User: The target is an ABM domain-containing protein from Pseudomonadota: MYAVCVTFKIRPGQMDQFLPQMVENARTSRALEPGCQQFDICRAGDMIFLYEIYDDHAAFEAHLASPHFRRFEVGTADMIAEKQVQFFDEVIR

The starting minibinder is: QRKVKHTFVYTMRFPKKEDAESIHKYILSFHKENAEDDPNFAFKLKKIEEDENGNYYFIIYRIYFEN

Co-folded model of the target and the binder:
């Protein structure tokens, strides 16, 4: 299992346009990606935190190549001030 | 000289070097296939570096210029 922790800082005034696209990406990933085990969206003001769990590294690569992720990236690129991604190669449950 | 309108910073950080290399290669290939023709946009993919905690990271800049 691979965990992916993402932090976004959203540009002022962009959250209302960003959040629906983030929700669509998360729901589509859960529905269509057999290797996506978890995809939570957390919000604090202009900050978004994602907690994602994939079967393995290859499952995460499949997510990056998916049409729904690519639509998300294109549709939201100009709304994001900063994005940080941290991978964890062990999930203790 | 074009004035910078804003810069977006994306950082990806990995505990394993091979995972950083795999994703870095994918991102580079993706951008080559989807070459940017916009004169008001620049994309910079930095090399993989190691931080003080032994994680491997790289930074991506997305730079937008004024019209």
């Amino acid at each position: 299992m691979y965990a992916v922790c993402v932090t976004f800082k959203i540009r002022p005034g962009q959250m209302d346009q960003f959040l629906p696209q983030m929700v669509e990406n998360a729901r589509t990933s859960r529905a269509l990606e057999p290797g996506c085990q978890q995809f939570d969206i957390c919000r604090a003001g202009d900050m978004i935190f994602l907690y994602e769990i994939y079967d393995d590294h290859a499952a995460f690569e499949a997510h990056l190549a998916s049409p729904h992720f690519r639509r998300f990236e294109v549709g939201t690129a100009d709304m994001i001030a900063e994005k940080q991604v941290q991978f964890f190669d062990e999930v203790i449950r | 000289q074009r004035k910078v309108k804003h810069t977006f910073v994306y950082t990806m950080r990995f505990p394993k070097k091979e995972d950083a290399e795999s994703i870095h290669k994918y991102i580079l290939s993706f951008h080559k296939e989807n070459a940017e023709d916009d004169p008001n946009f620049a994309f910079k993919l930095k090399k993989i570096e190691e931080d003080e905690n032994g994680n491997y990271y790289f930074i991506i800049y997305r730079i937008y210029f004024e019209n």

How does it sit on the target?

Model: Its first strand pairs with a target strand, making backbone hydrogen bonds from binder V9, T11 and R13 to target K83, V85 and F87. Its first helix lies against target H57, F60, E61, L64 and R70. All structures and binding effects here come from computation rather than measurement.

User: Binder R13 rests against target Q86, besides pairing through its backbone. What does R13W do?

Model: The variant is predicted to bind more weakly, and it cannot be placed reliably on the target. The large indole may fit poorly here, but no contacts are available to confirm that.

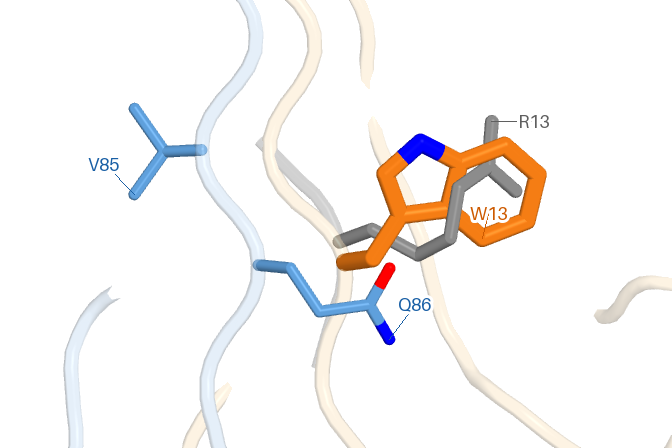
R13W near target V85 and Q86, with the old side chain gray, the new one orange and target residues blue. The close-ups each come from a single predicted structure, whose polar contacts are dashed; some don't hold up in repeat predictions, and the text doesn't count them.

User: Binder P15, in the loop after that strand, touches target F87 and D89. What about P15M?

Model: Predicted affinity decreases, and the binding position becomes uncertain. A long, flexible side chain may suit this turn less than a compact one.

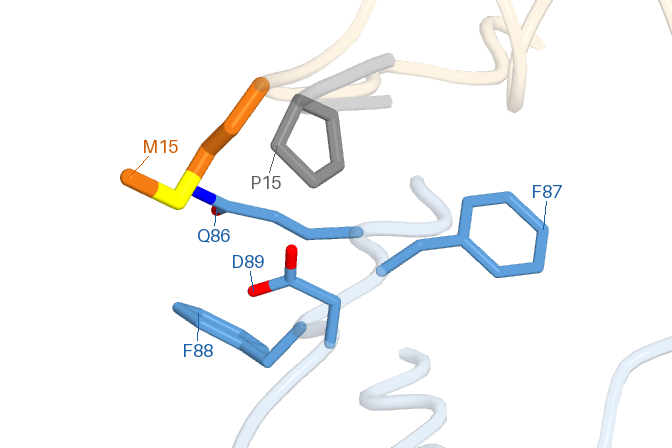
P15M beside target Q86, F87, F88 and D89.

User: Early in the first strand, binder H6 grazes target R11. How does H6E fare?

Model: It is computed to be unfavorable, with no dependable pose. Glutamate near arginine looks attractive, so that contact does not explain the result.

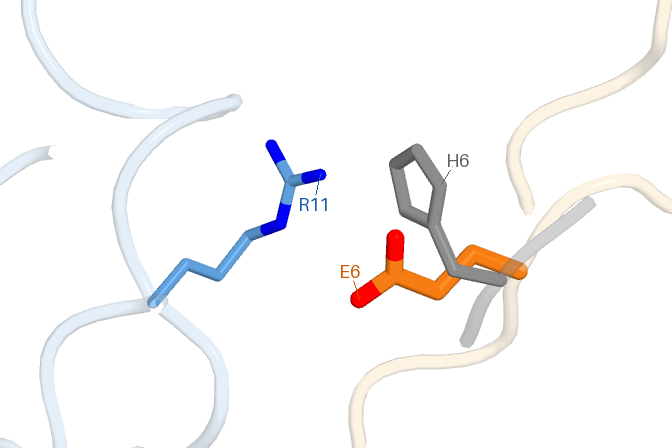
H6E near target R11, with the variant laid onto the earlier design's pose.

User: Back at binder P15, against target F87 and D89, what does P15T do?

Model: Predicted affinity is about the same. The binder sits differently, however, and T15 has no lasting target contact, so threonine need not be doing proline's job. The starting design remains the current lead.

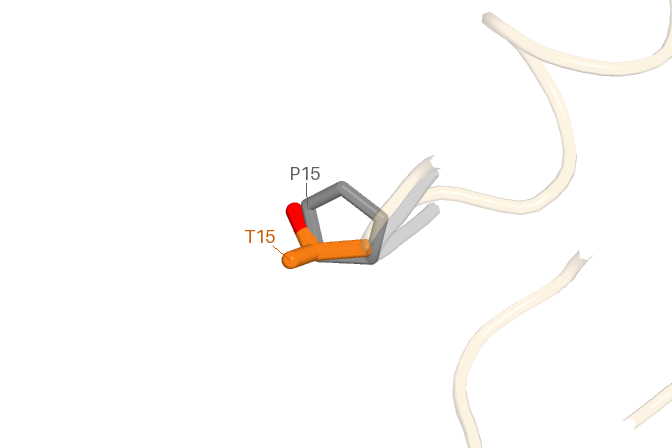
P15T, with the old binder laid onto the new pose and no target residue close enough to draw.

User: Binder Y64, on the fourth strand, only brushes target A77 and D78. And Y64F?

Model: The modelled interaction gets stronger, making this the current lead. F64 settles against both residues, while binder Y10 gains a hydrogen bond to target K83 and contact with target V85. Removing the hydroxyl probably lets the ring approach without burying a polar group.

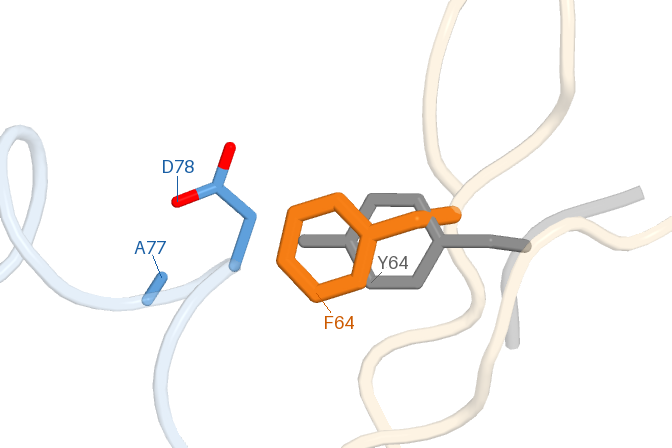
Y64F beside target A77 and D78.

User: Binder N34, in the first helix, makes no consistent target contact. What happens with N34F?

Model: This variant is predicted to bind more tightly, and the substitution is kept. F34 reaches target A77, and binder F30 gains contact with target E73. The ring plausibly extends the nonpolar patch formed by binder F64.

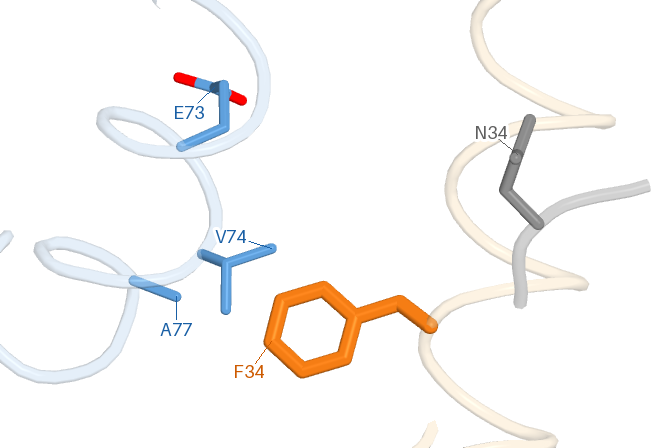
N34F near target E73, V74 and A77, with the old binder laid onto the new pose.

User: Binder F8, in the first strand, lies against target I80, A81, E82 and K83. What about F8A?

Model: Predicted affinity increases, so F8A joins the current lead. Alanine only skims target I80 and A81, and some contacts elsewhere disappear, including binder Y10 with target V85. The ring may have crowded the paired strands, though the contacts alone do not explain the gain.

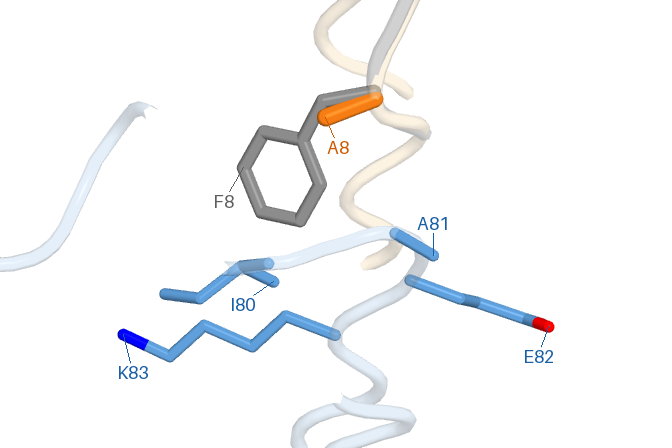
F8A beside target I80, A81, E82 and K83.

User: Binder R13 still touches target Q86 and pairs with target V85 and F87. How does R13T compare?

Model: The modelled interaction is essentially unchanged, and the current lead stays. T13 loses the Q86 contact but retains the backbone hydrogen bonds, which suggests that those matter more.

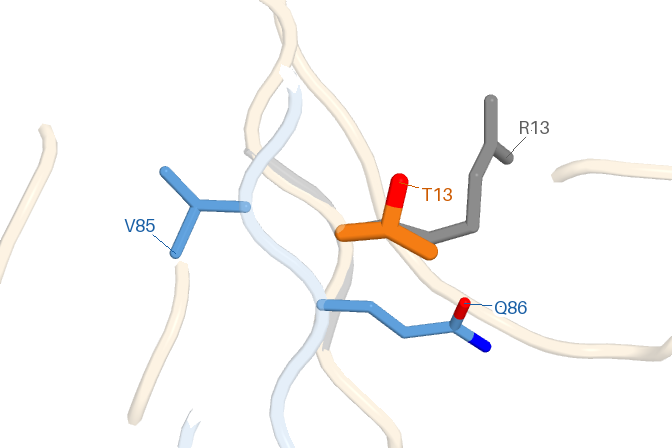
R13T beside target V85 and Q86.

User: Binder A8 sits lightly against target I80 and A81. What does A8D do?

Model: It is predicted to bind far more weakly, and no reliable pose emerges. A likely reason is the cost of stripping water from a charged group beside nonpolar residues. Alanine stays.

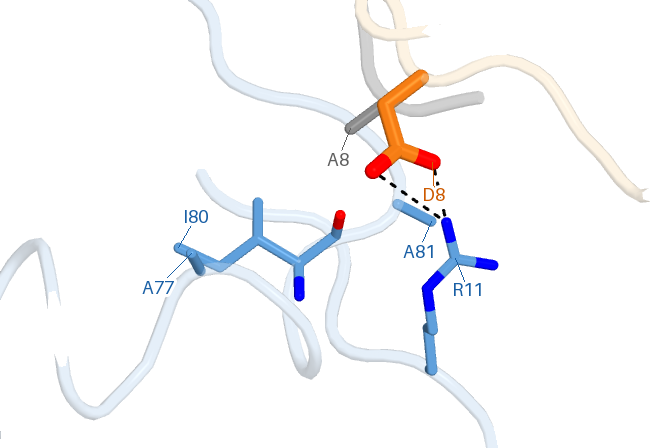
A8D with target R11, A77, I80 and A81.

User: In the helix, binder I23 contacts target H57, F60, E61 and L64. And I23V?

Model: The substitution is computed to be favorable and is carried forward. V23 touches only target L64, while binder Y26 gains hydrogen bonds to target R70 and the L64 backbone. Salt bridges from binder K16 to target D89 and binder R62 to target E73 are lost. The smaller side chain may let the helix settle better.

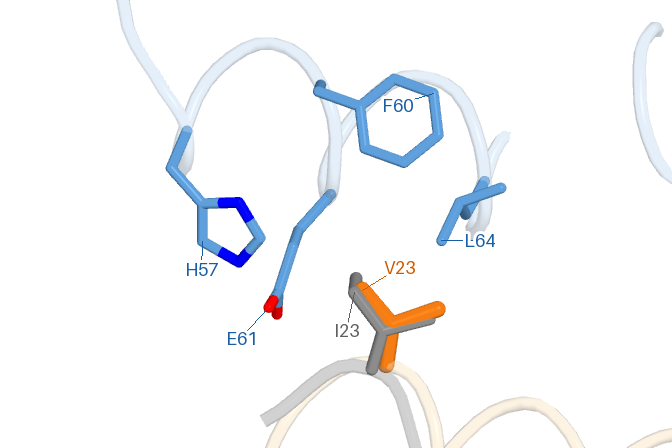
I23V facing target H57, F60, E61 and L64.

User: Binder D19, earlier in that helix, hydrogen-bonds to target Y2 and touches target H57. What follows from D19A?

Model: Predicted affinity hardly moves, so D19 stays. Alanine keeps the H57 contact but loses the hydrogen bond. Binder K16 regains its salt bridge as binder K5 loses one with target D78, so the changes may offset each other.

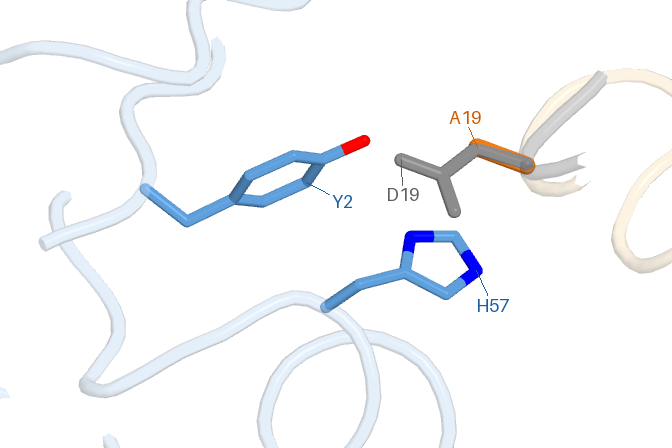
D19A beside target Y2 and H57.

User: What about M12F, R13T and I27E together? In the binder's strand, M12 touches target V85 and F87, and R13 touches target Q86. In its helix, I27 has no stable target contact.

Model: The combination is predicted to bind more tightly and becomes the current lead. F12 rests on target V85, T13 keeps the backbone pairing, and E27 sits near target E73, a potentially repulsive arrangement. Binder Y26 trades its earlier hydrogen bonds for one to target E73 and meets target F69, while binder R62 bonds to the backbone of target A77. The helix may be better seated, but no single substitution can be credited, and R13T alone made little difference earlier.

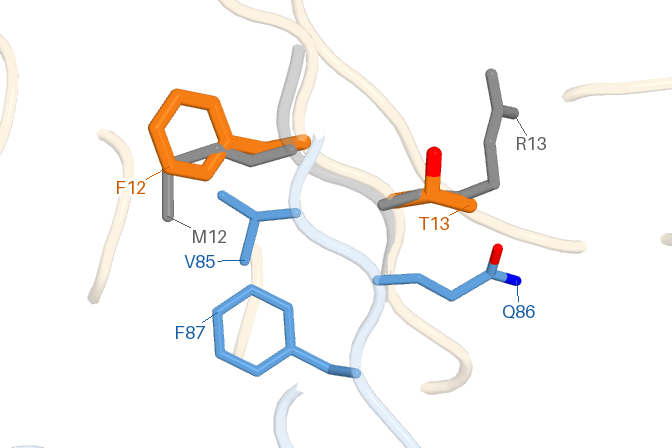
R13T and M12F near target V85, Q86 and F87.

User: Binder E33, in the helix, forms a salt bridge with target R70. How does E33W fare?

Model: It is computed to be roughly neutral and is not kept. Tryptophan lies against target R70 and V74, perhaps replacing the salt bridge with packing of similar value.

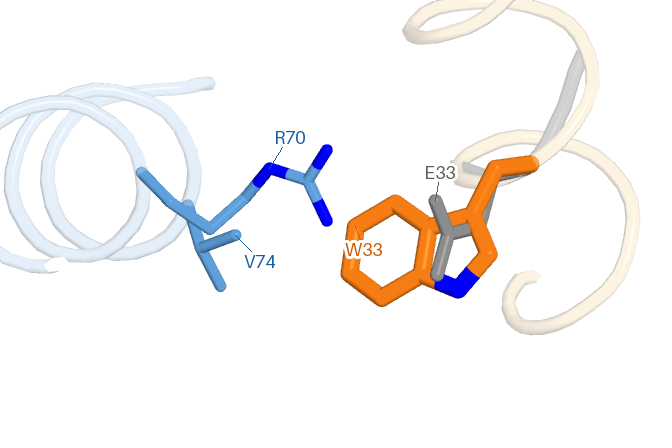
E33W beside target R70 and V74.

User: Binder F14 ends the first strand against target F87. What does F14Y do?

Model: The modelled interaction gets weaker, so F14 stays. Tyrosine still touches target F87, leaving no clear explanation in the contacts. Its hydroxyl may be poorly accommodated there.

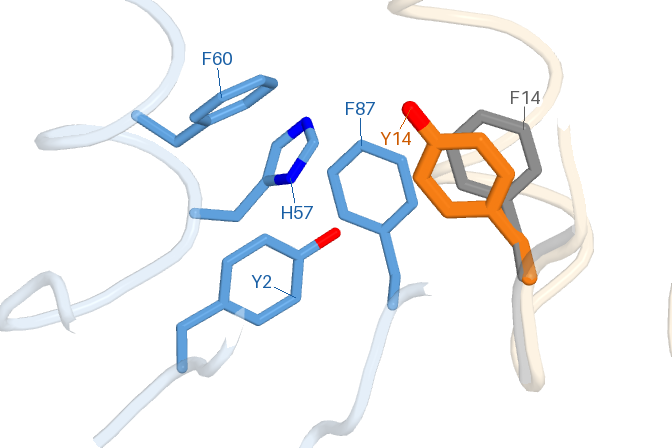
F14Y with target Y2, H57, F60 and F87.

User: Binder T11 pairs through its backbone with target K83 and V85. And T11Y?

Model: Predicted affinity stays about level, and the current lead is unchanged. Y11 preserves the pairing and adds contact with target E82 and Q84. Those polar side chains probably offer a ring little reward.

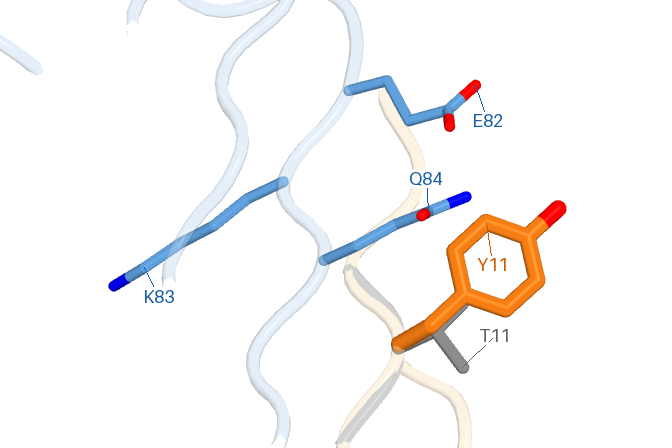
T11Y beside target E82, K83 and Q84.

User: Binder T13 pairs similarly with target V85 and F87. What about T13F?

Model: The variant is predicted to bind about as tightly, so T13 remains. F13 keeps the pairing and lies across target Q84 and Q86, and binder K16 forms a salt bridge with target D89. Covering this polar face seems to add little. An aromatic ring fits in this design, so bulk alone may not explain R13W.

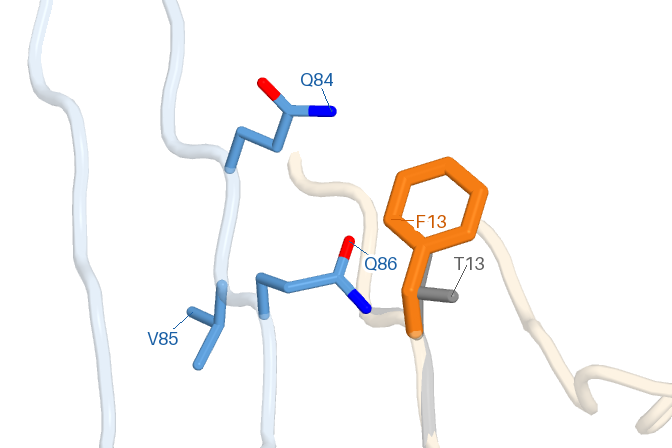
T13F beside target Q84, V85 and Q86.

User: Returning to binder F14, against target F87, what does F14L do?

Model: There is little change in predicted affinity, and F14 is retained. Leucine maintains the contact, and binder V23 now also reaches target F87. Taken with F14Y, this suggests that being nonpolar matters more here than being aromatic.

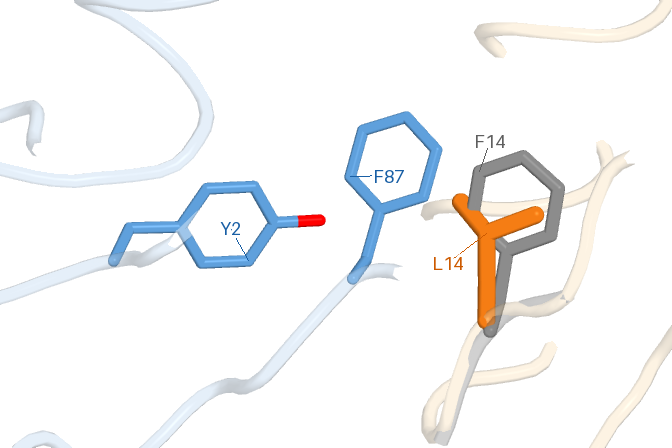
F14L beside target Y2 and F87.

User: Which design ranks highest overall?

Model: The one carrying F8A, M12F, R13T, I23V, I27E, N34F and Y64F. It is predicted to bind far more tightly than the start, with a confidently modelled interface.

Its sequence is: QRKVKHTAVYTFTFPKKEDAESVHKYELSFHKEFAEDDPNFAFKLKKIEEDENGNYYFIIYRIFFEN

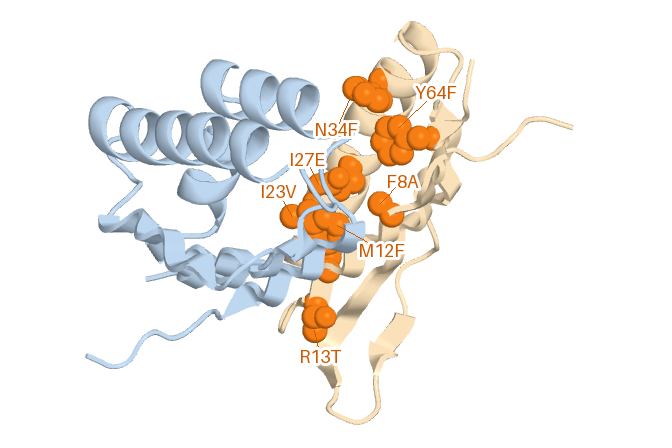
The final complex, with the target pale blue, the binder pale orange and side chains that differ from the start as orange spheres.

User: What does this target want from a binder?

Model: The predictions favor a strand that pairs through binder positions 9, 11 and 13 with the backbone of target A81, K83, V85 and F87. Threonine suffices at 11 and 13. Binder position 8 does best with a small, uncharged side chain, while nonpolar residues at 12 and 14 cover target V85 and F87.

Along the helix, they favor valine over isoleucine at binder position 23, with binder Y26 against target L64, F69 and E73, and binder F30 against target E73 and V74. Phenylalanines at binder positions 34 and 64 suit the patch around target A77.

They disfavor aspartate at binder position 8 most strongly, and also glutamate at 6, tryptophan at 13, tyrosine at 14 and methionine at 15. Extra aromatic contact with target E82, Q84 and Q86 brings no clear predicted gain.